# Fitting a nanobody to a bacterial gamma carbonic anhydrase family protein

A lone lysine stands out among the mostly nonpolar residues of this site on the target, a bacterial gamma carbonic anhydrase family protein. It sits on a strand, near glycine-rich loops and a helix.

Target sequence: MENVKRRLQTEPIVGKRVFIADSADIIGEVELADDSSVWFNVVLRGDVEKITIGRCSNVQDGTVVHTTLNKYPTIIGNYVTVGHNAMLHGCTIKDNVLIGIGAIVLDNAVVGENSIVAAGALIPPGKEFPPNSLLMGSPAKVAKTLTEDDIKGIKDYADRYIKYKELYLSEGYKRS

Starting nanobody: EVQLVESGGGLVQAGGSLRLSCVASGITIDGHSLAWYRQPPGNERDWVATIEGIFRFYADSVKGRFTVSRDNAKNTLYLQMNSLEPEDTATYYCWDNLANIWGQGTLVTVSS

The predicted pose of the binder on its target:
Amino acid sequence: MENVKRRLQTEPIVGKRVFIADSADIIGEVELADDSSVWFNVVLRGDVEKITIGRCSNVQDGTVVHTTLNKYPTIIGNYVTVGHNAMLHGCTIKDNVLIGIGAIVLDNAVVGENSIVAAGALIPPGKEFPPNSLLMGSPAKVAKTLTEDDIKGIKDYADRYIKYKELYLSEGYKRS
Amino acid sequence: EVQLVESGGGLVQAGGSLRLSCVASGITIDGHSLAWYRQPPGNERDWVATIEGIFRFYADSVKGRFTVSRDNAKNTLYLQMNSLEPEDTATYYCWDNLANIWGQGTLVTVSS
């Protein structure tokens, strides 16, 4: 409980040109690298272990990221897109990964770089998946090895969100 | 009642084309990961194609011949099958990964 008490008083470490939506909750030991973005109604709760989000990554509306007490942080790499209403709990997401809408990634799981977790897929606890994979199902399995064009498409998706967050930062927005 | 209903199957000669449809009801498919699978006679169900956001993925055996697409306004998933071969003979199923539901299947028979 001493580490939890400490983390509750810890301010997030926020890099340059980061967008954080007004309705996002960011609590505890959370690091957001340069050009990352956290969208509306996202919860990043780094109270029982840390959360790190790499450069140029985006965490979209309604996603919940939590950790496992004294065991598993959640580590999100660079150029990662985490789709709407995903659930990431105590896992590692390598670089250039797309987490589909409503996907669930559980404790001590590892999603290898350049991969796609299909919308609604469930990545079981402790499962490590190789890079360049399309992951589908509940529980997820490797459906296909991704091509170079597919991998470029993941990067383009993350780049699009960099442009979006730049627009939000520069122009602002009205809220009702 | 949530349902996926395939249609458009039938008998076609090798080299021919068919377009399969999968109409969803009781759920909206926008934003969902949708796939086509096929089960050849006496064999296991094999993955054919997936549509995921802007991405389209194909099994190697059908790449270049099949095209997956969707029309969100009609809540329908499509599979355009060209240059059909006898080994494409199977019951074709659509699957919604998010809802974890399957259609009933539509039979495609390709004669030589």

All structures and outcomes here come from computation, not experiment. Residues are numbered sequentially along each chain, not by an antibody scheme. Each round mutates the best binder so far, called the reference, and is judged against it. Only improvements carry forward.

## Round 1: Tyrosine in place of Phe55

Is tyrosine in place of Phe55 predicted to strengthen or weaken binding?

Result: Predicted to weaken it.

In CDR2, Phe55 rests against target Ile116 and helix residues Asp150, Gly153 and Ile154. The variant cannot be placed reliably; perhaps this patch has no room for an added hydroxyl.

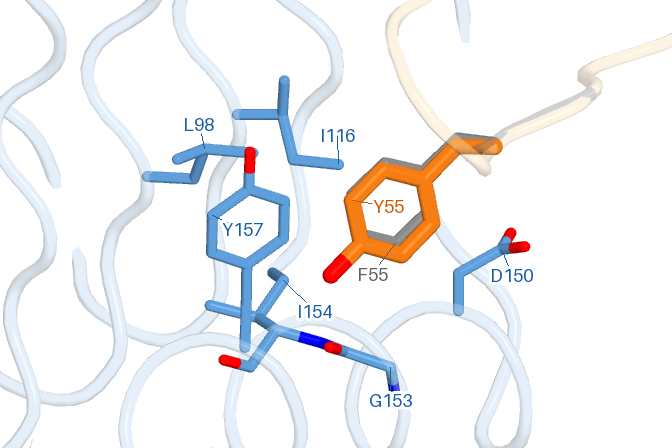
Tyr55 (orange) is overlaid on Phe55 (gray) in the earlier pose, near target Ile116, Gly153 and Ile154 (blue). Only one of the repeated predictions is pictured each time, with dashes for its possible hydrogen bonds; the text goes by what most predictions agree on, which may be fewer bonds.

## Round 2: Pro54, Lys56, Glu97 and Asp98

Is the interaction likely to be reinforced by proline, lysine, glutamate and aspartate in place of Ile54, Arg56, Asn97 and Leu98, respectively?

Result: No, likely undermined.

In CDR2, Ile54 meets target Tyr157, while Arg56 has no lasting partner. In CDR3, Asn97 hydrogen-bonds to target Ala119 and Leu98 grazes the site. No dependable pose emerges, and no single mutation can be blamed.

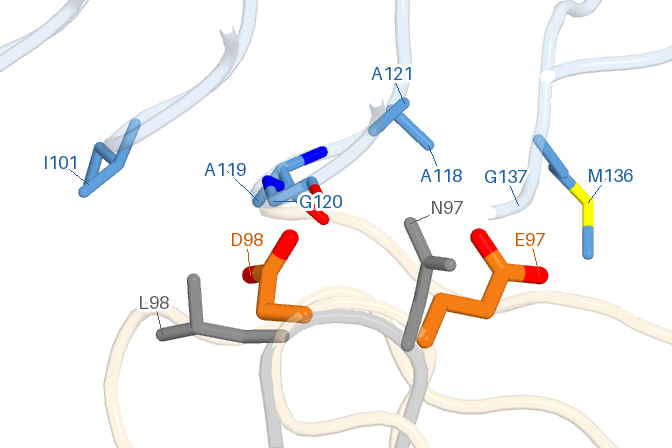
Glu97 and Asp98 are overlaid on the earlier pose near target Ile101 and Ala119.

## Round 3: Aspartate in place of Leu98

Would you expect aspartate in place of Leu98, alone, to help this binder engage?

Result: No, it should hinder engagement.

Binder Leu98 only brushes target Ile101, Ala119 and Gly120, yet aspartate leaves the pose uncertain. A charge probably fares poorly beside these nonpolar residues.

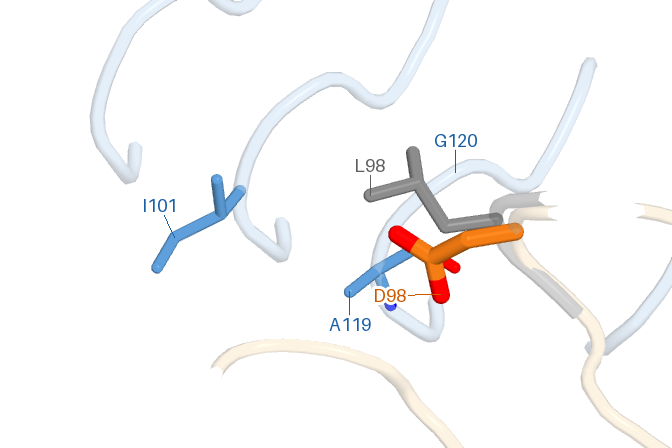
Asp98 replaces leucine near target Ile101, Ala119 and Gly120.

## Round 4: Glutamine in place of Asn97

What would you expect glutamine in place of Asn97 to do to binding strength?

Result: It is expected to strengthen it.

Gln97 keeps the hydrogen bond to the backbone of target Ala119, adds one to that of Gly137, and lies against Gly120, Ala121, Met136 and Gly137. Its extra methylene plausibly supplies the reach. Binder Phe55 also picks up target Tyr157. This variant becomes the reference.

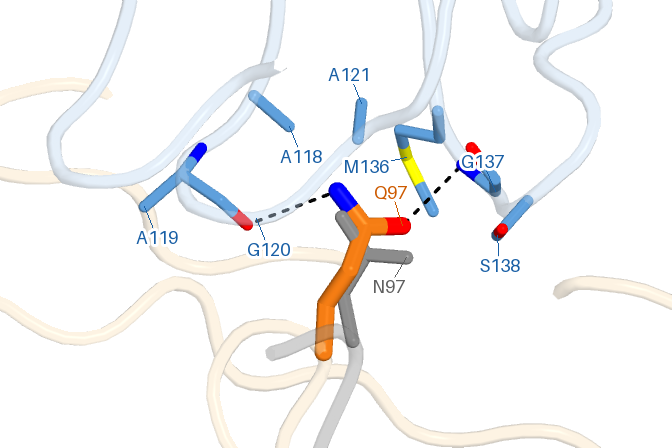
Gln97 replaces asparagine near target Ala119, Met136 and Gly137.

## Round 5: Methionine in place of Gln97

Would methionine in place of Gln97 help or hurt the interaction?

Result: It is predicted to hurt.

Methionine is similar in length but lacks the amide that bonds to target Ala119 and Gly137. With the rest of this binder unchanged, that loss may explain why no convincing pose appears.

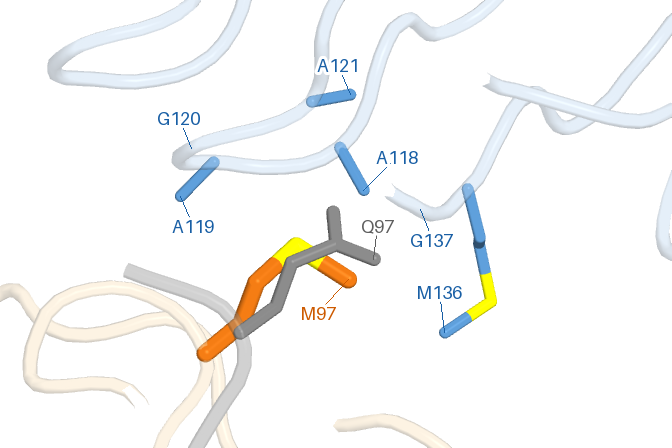
Met97 replaces glutamine near target Ala119 and Gly137.

## Round 6: Glutamate in place of Phe55

Is glutamate in place of Phe55 predicted to strengthen or weaken binding?

Result: Predicted to weaken it greatly.

The ring against target Ile116, Ile154 and Tyr157 is gone, and placement becomes unreliable. A carboxylate is costly to bury and may repel target Asp150.

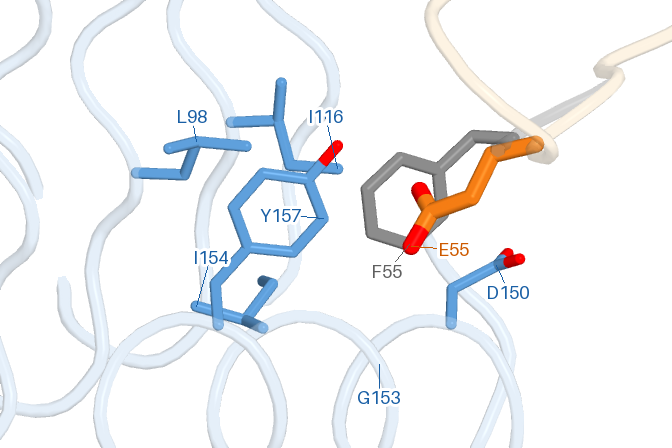
Glu55 is overlaid on the earlier pose near target Ile116 and Asp150.

## Round 7: Leucine in place of Phe57

Is the interaction likely to be reinforced by leucine in place of Phe57?

Result: No, likely severely undermined.

Phe57, in CDR2, covers target Leu134, Lys144, Leu146 and Asp150. Leucine yields no trustworthy pose, suggesting that this surface needs a broad ring as well as hydrophobicity.

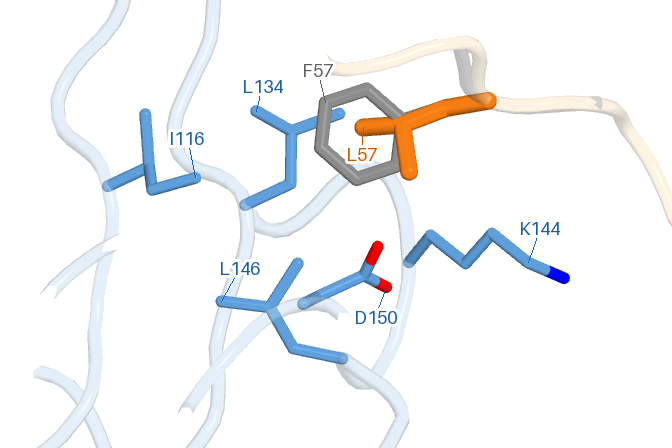
Leu57 is overlaid on the earlier pose near target Leu134 and Leu146.

## Round 8: Methionine in place of Glu52

Would you expect methionine in place of Glu52 to help engagement?

Result: No, predicted engagement seems unaffected.

This CDR2 position keeps touching target Ala118 and trades a hydrogen bond to Ala119's backbone for packing against target Leu98 and Ile116. Binder Ser33 now bonds to that backbone, but Phe55 loses target Tyr157 and Gln97 loses target Met136. Gains and losses apparently cancel.

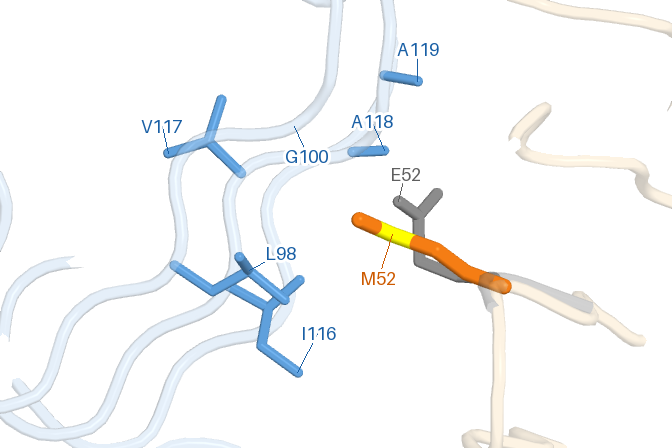
Met52 replaces glutamate near target Leu98, Ile116 and Ala118.

## Round 9: Tryptophan in place of Phe57

What, if anything, would tryptophan in place of Phe57 do to binding strength?

Result: Next to nothing is predicted to change.

Trp57 retains target Leu134, Lys144 and Leu146, reaches Ile116 and hydrogen-bonds to Asp150. Binder Glu52 and Phe55 add packing against target Ala119 and Leu98, respectively. The contacts do not explain why this brings no gain, and Phe57 stays.

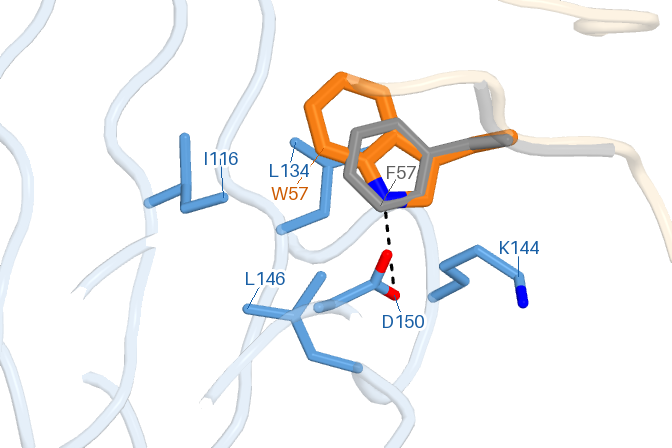
Trp57 replaces phenylalanine near target Ile116, Leu134 and Asp150.

## Round 10: Gly52, Leu55, Tyr57 and Ile98

Would glycine, leucine, tyrosine and isoleucine in place of Glu52, Phe55, Phe57 and Leu98, respectively, help or hurt?

Result: They are predicted to hurt badly.

Both phenylalanines change, Glu52's hydrogen-bonding side chain vanishes, and binder Leu98, now against target Ile101 and Gly120, changes shape. Any of these could contribute to the uncertain pose.

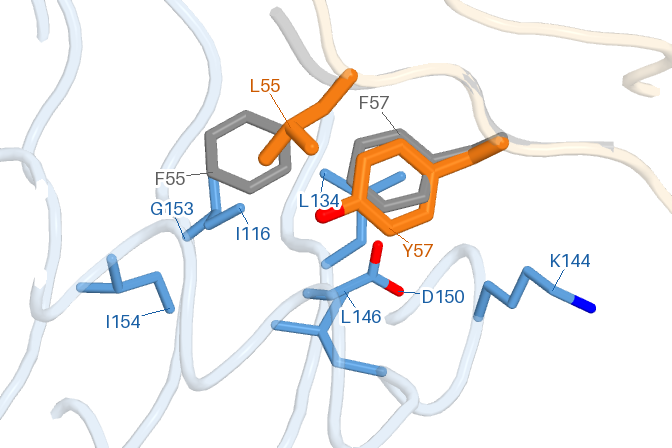
Leu55 and Tyr57 are overlaid on the earlier pose near target Ile116, Leu134 and Ile154.

## Round 11: Alanine in place of Ser33

Is alanine in place of Ser33 predicted to strengthen or weaken binding?

Result: Predicted to weaken it.

Ser33, in CDR1, sits against target Ala119. Removing its hydroxyl leaves no reliable pose, which that modest contact does not readily explain.

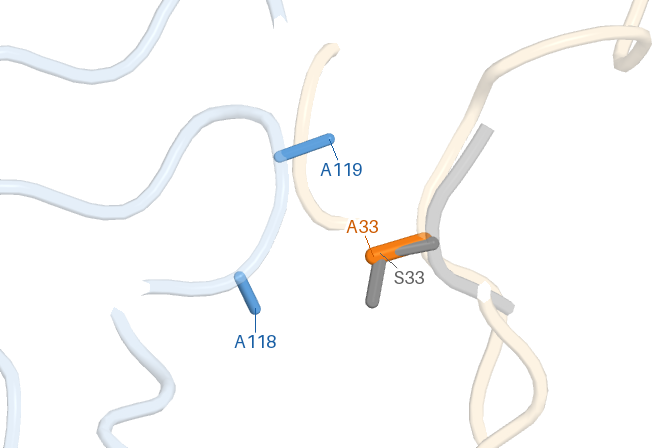
Ala33 replaces serine near target Ala118 and Ala119.

## Round 12: Arginine in place of Tyr58

Is the interaction likely to be reinforced by arginine in place of Tyr58?

Result: No, likely left as is.

This CDR2 residue bonds to target Lys144 through its own backbone, and arginine does likewise, which may explain the tolerance. Binder Phe55 loses target Tyr157 without evident cost.

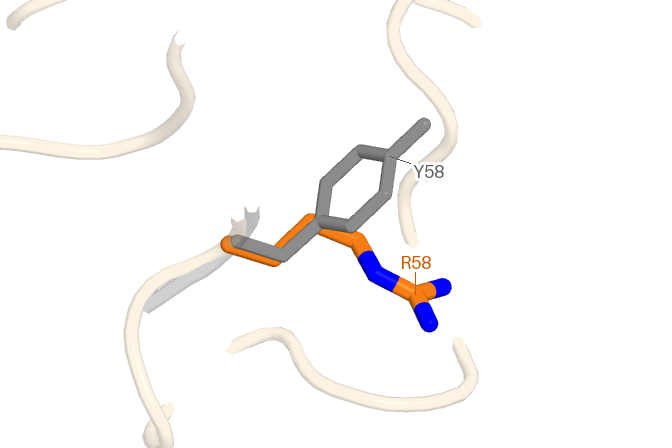
Arg58 replaces tyrosine, with no target residue close enough to draw.

## Round 13: Tyrosine in place of Ala35

Would you expect tyrosine in place of Ala35 to help engagement?

Result: No, it should hinder it severely.

Ala35, in CDR1, makes no persistent target contact, yet the variant cannot be positioned with confidence. The bulky ring may crowd neighbouring binder residues.

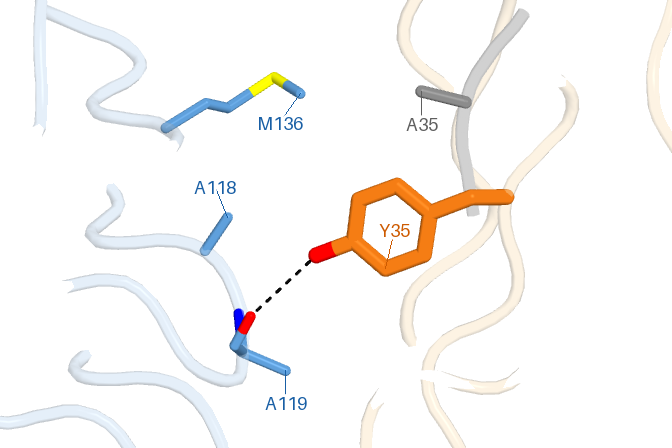
Tyr35 replaces alanine, shown with target Ala118, Ala119 and Met136.

## Round 14: Glutamine in place of Phe57

What would you expect glutamine in place of Phe57 to do to binding?

Result: It is expected to weaken it sharply.

No convincing pose emerges. A flexible, polar side chain presumably cannot cover target Leu134 and Leu146 as a ring does.

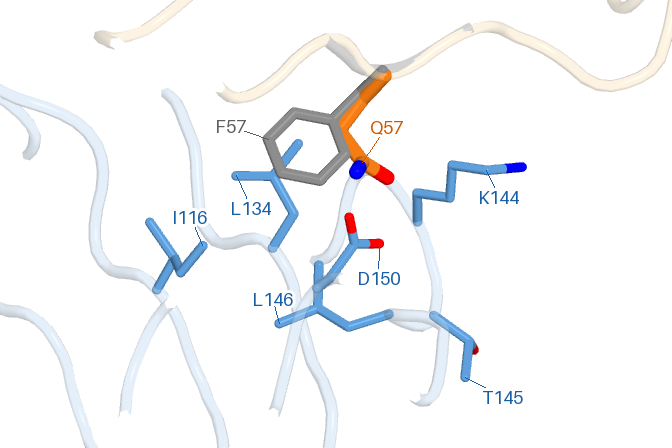
Gln57 is overlaid on the earlier pose near target Leu134, Lys144 and Leu146.

## Round 15: Tyrosine in place of Ser33

Would tyrosine in place of Ser33 help or hurt the interaction?

Result: It is predicted to hurt greatly.

Little serine already reaches target Ala119, so tyrosine probably overfills the space. The variant's placement is unresolved.

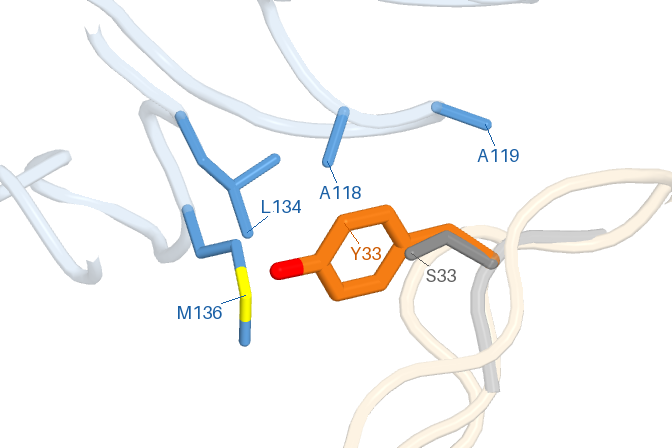
Tyr33 is overlaid on the earlier pose near target Ala119 and Met136.

## Round 16: Ala50, Met52, Trp57 and Met97

Are alanine, methionine, tryptophan and methionine in place of Thr50, Glu52, Phe57 and Gln97, respectively, predicted to strengthen or weaken binding?

Result: Predicted to strengthen it greatly.

Met52 and Trp57 repeat their contacts from rounds 8 and 9, both reaching target Ile116. In CDR2, Ala50 only grazes target Met136, where threonine rested. Met97 gives up glutamine's hydrogen bonds and leans on target Ala119.

Binder Trp47 gains target Ala143, and Phe55 gains target Leu98. Meanwhile, binder Ser33 leaves target Ala119, and Tyr58 and Asp60 lose their bonds to target Lys144.

Separately, Met52 and Trp57 are neutral, Met97 is harmful and Ala50 is untested, so none earns individual credit. Together they may let a more hydrophobic face settle differently. All four enter the reference.

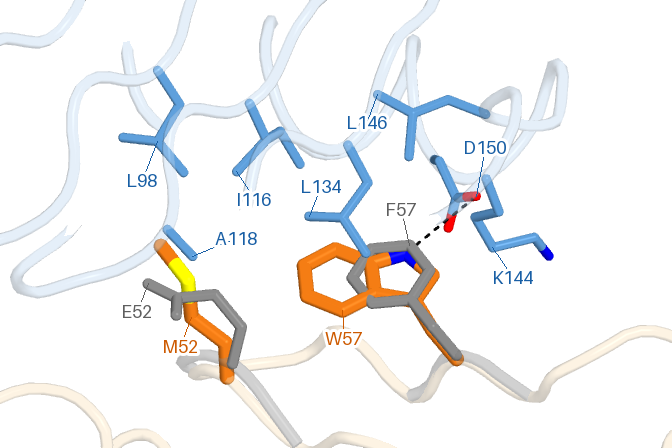
Trp57 and Met52 replace phenylalanine and glutamate near target Leu98, Ile116 and Asp150.

## Round 17: Aspartate in place of Tyr58

Is the interaction likely to be reinforced by aspartate in place of Tyr58?

Result: Yes, likely reinforced.

Tyr58 now only skims target Lys144, whereas Asp58 makes a backbone hydrogen bond and a salt bridge to it. Binder Asp60 regains its own bridge, and binder Lys63 no longer sits near that like charge. Better charge pairing seems to outweigh binder Tyr37 losing target Met136. Asp58 joins the reference.

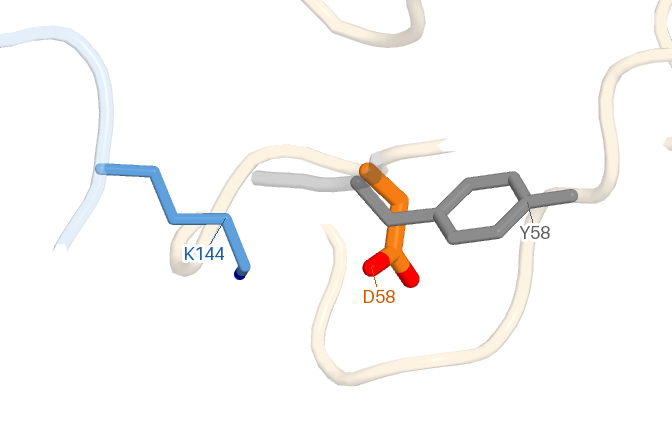
Asp58 replaces tyrosine beside target Lys144.

## Round 18: Asp52, Ser55, Tyr59 and Val95

Would you expect aspartate, serine, tyrosine and valine in place of Met52, Phe55, Ala59 and Trp95, respectively, to help engagement?

Result: No, they should hinder it severely.

Met52 and Phe55 both cover target Leu98 and Ile116, while Ala59 in CDR2 and Trp95 in CDR3 hardly meet the target. No reliable pose remains. Lost hydrophobic packing is a plausible cause, though the mutations are not separated.

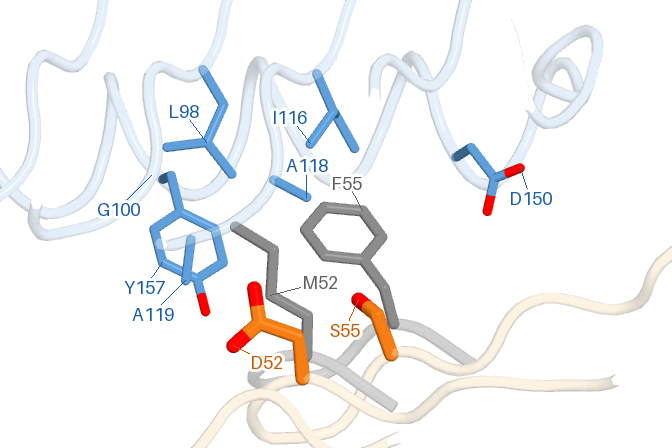
Ser55 and Asp52 are overlaid on the earlier pose near target Leu98, Ile116 and Tyr157.

## What this target wants from a binder

The best design comes from round 17 and is predicted to bind far better than the start. It carries Ala50, Met52, Trp57, Asp58 and Met97.

Final sequence: EVQLVESGGGLVQAGGSLRLSCVASGITIDGHSLAWYRQPPGNERDWVAAIMGIFRWDADSVKGRFTVSRDNAKNTLYLQMNSLEPEDTATYYCWDMLANIWGQGTLVTVSS

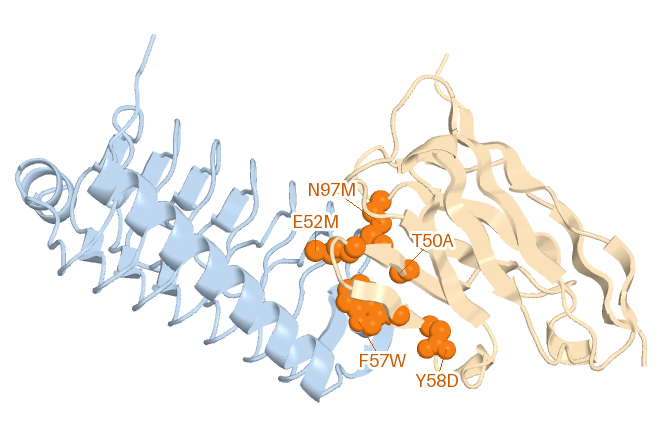
The final complex shows the target in pale blue, the binder in pale orange and the changed side chains as orange spheres.

The predictions favor a hydrophobic CDR2: Met52 and Phe55 over target Leu98 and Ile116, Ile54 and Phe55 against the target helix, and tryptophan or phenylalanine at 57 across target Leu134 and Leu146. Around target Lys144, they favor the binder acids Asp58 and Asp60, with framework Trp47 packed alongside.

In CDR3, they favor leucine at 98 against target Ile101. Position 97 depends on context: glutamine does best of those tried in the starting binder, while methionine serves alongside Ala50, Met52 and Trp57.

They disfavor tyrosine or glutamate at binder position 55, leucine or glutamine at 57, aspartate at 98, alanine or tyrosine in place of Ser33, and a bulky ring at 35.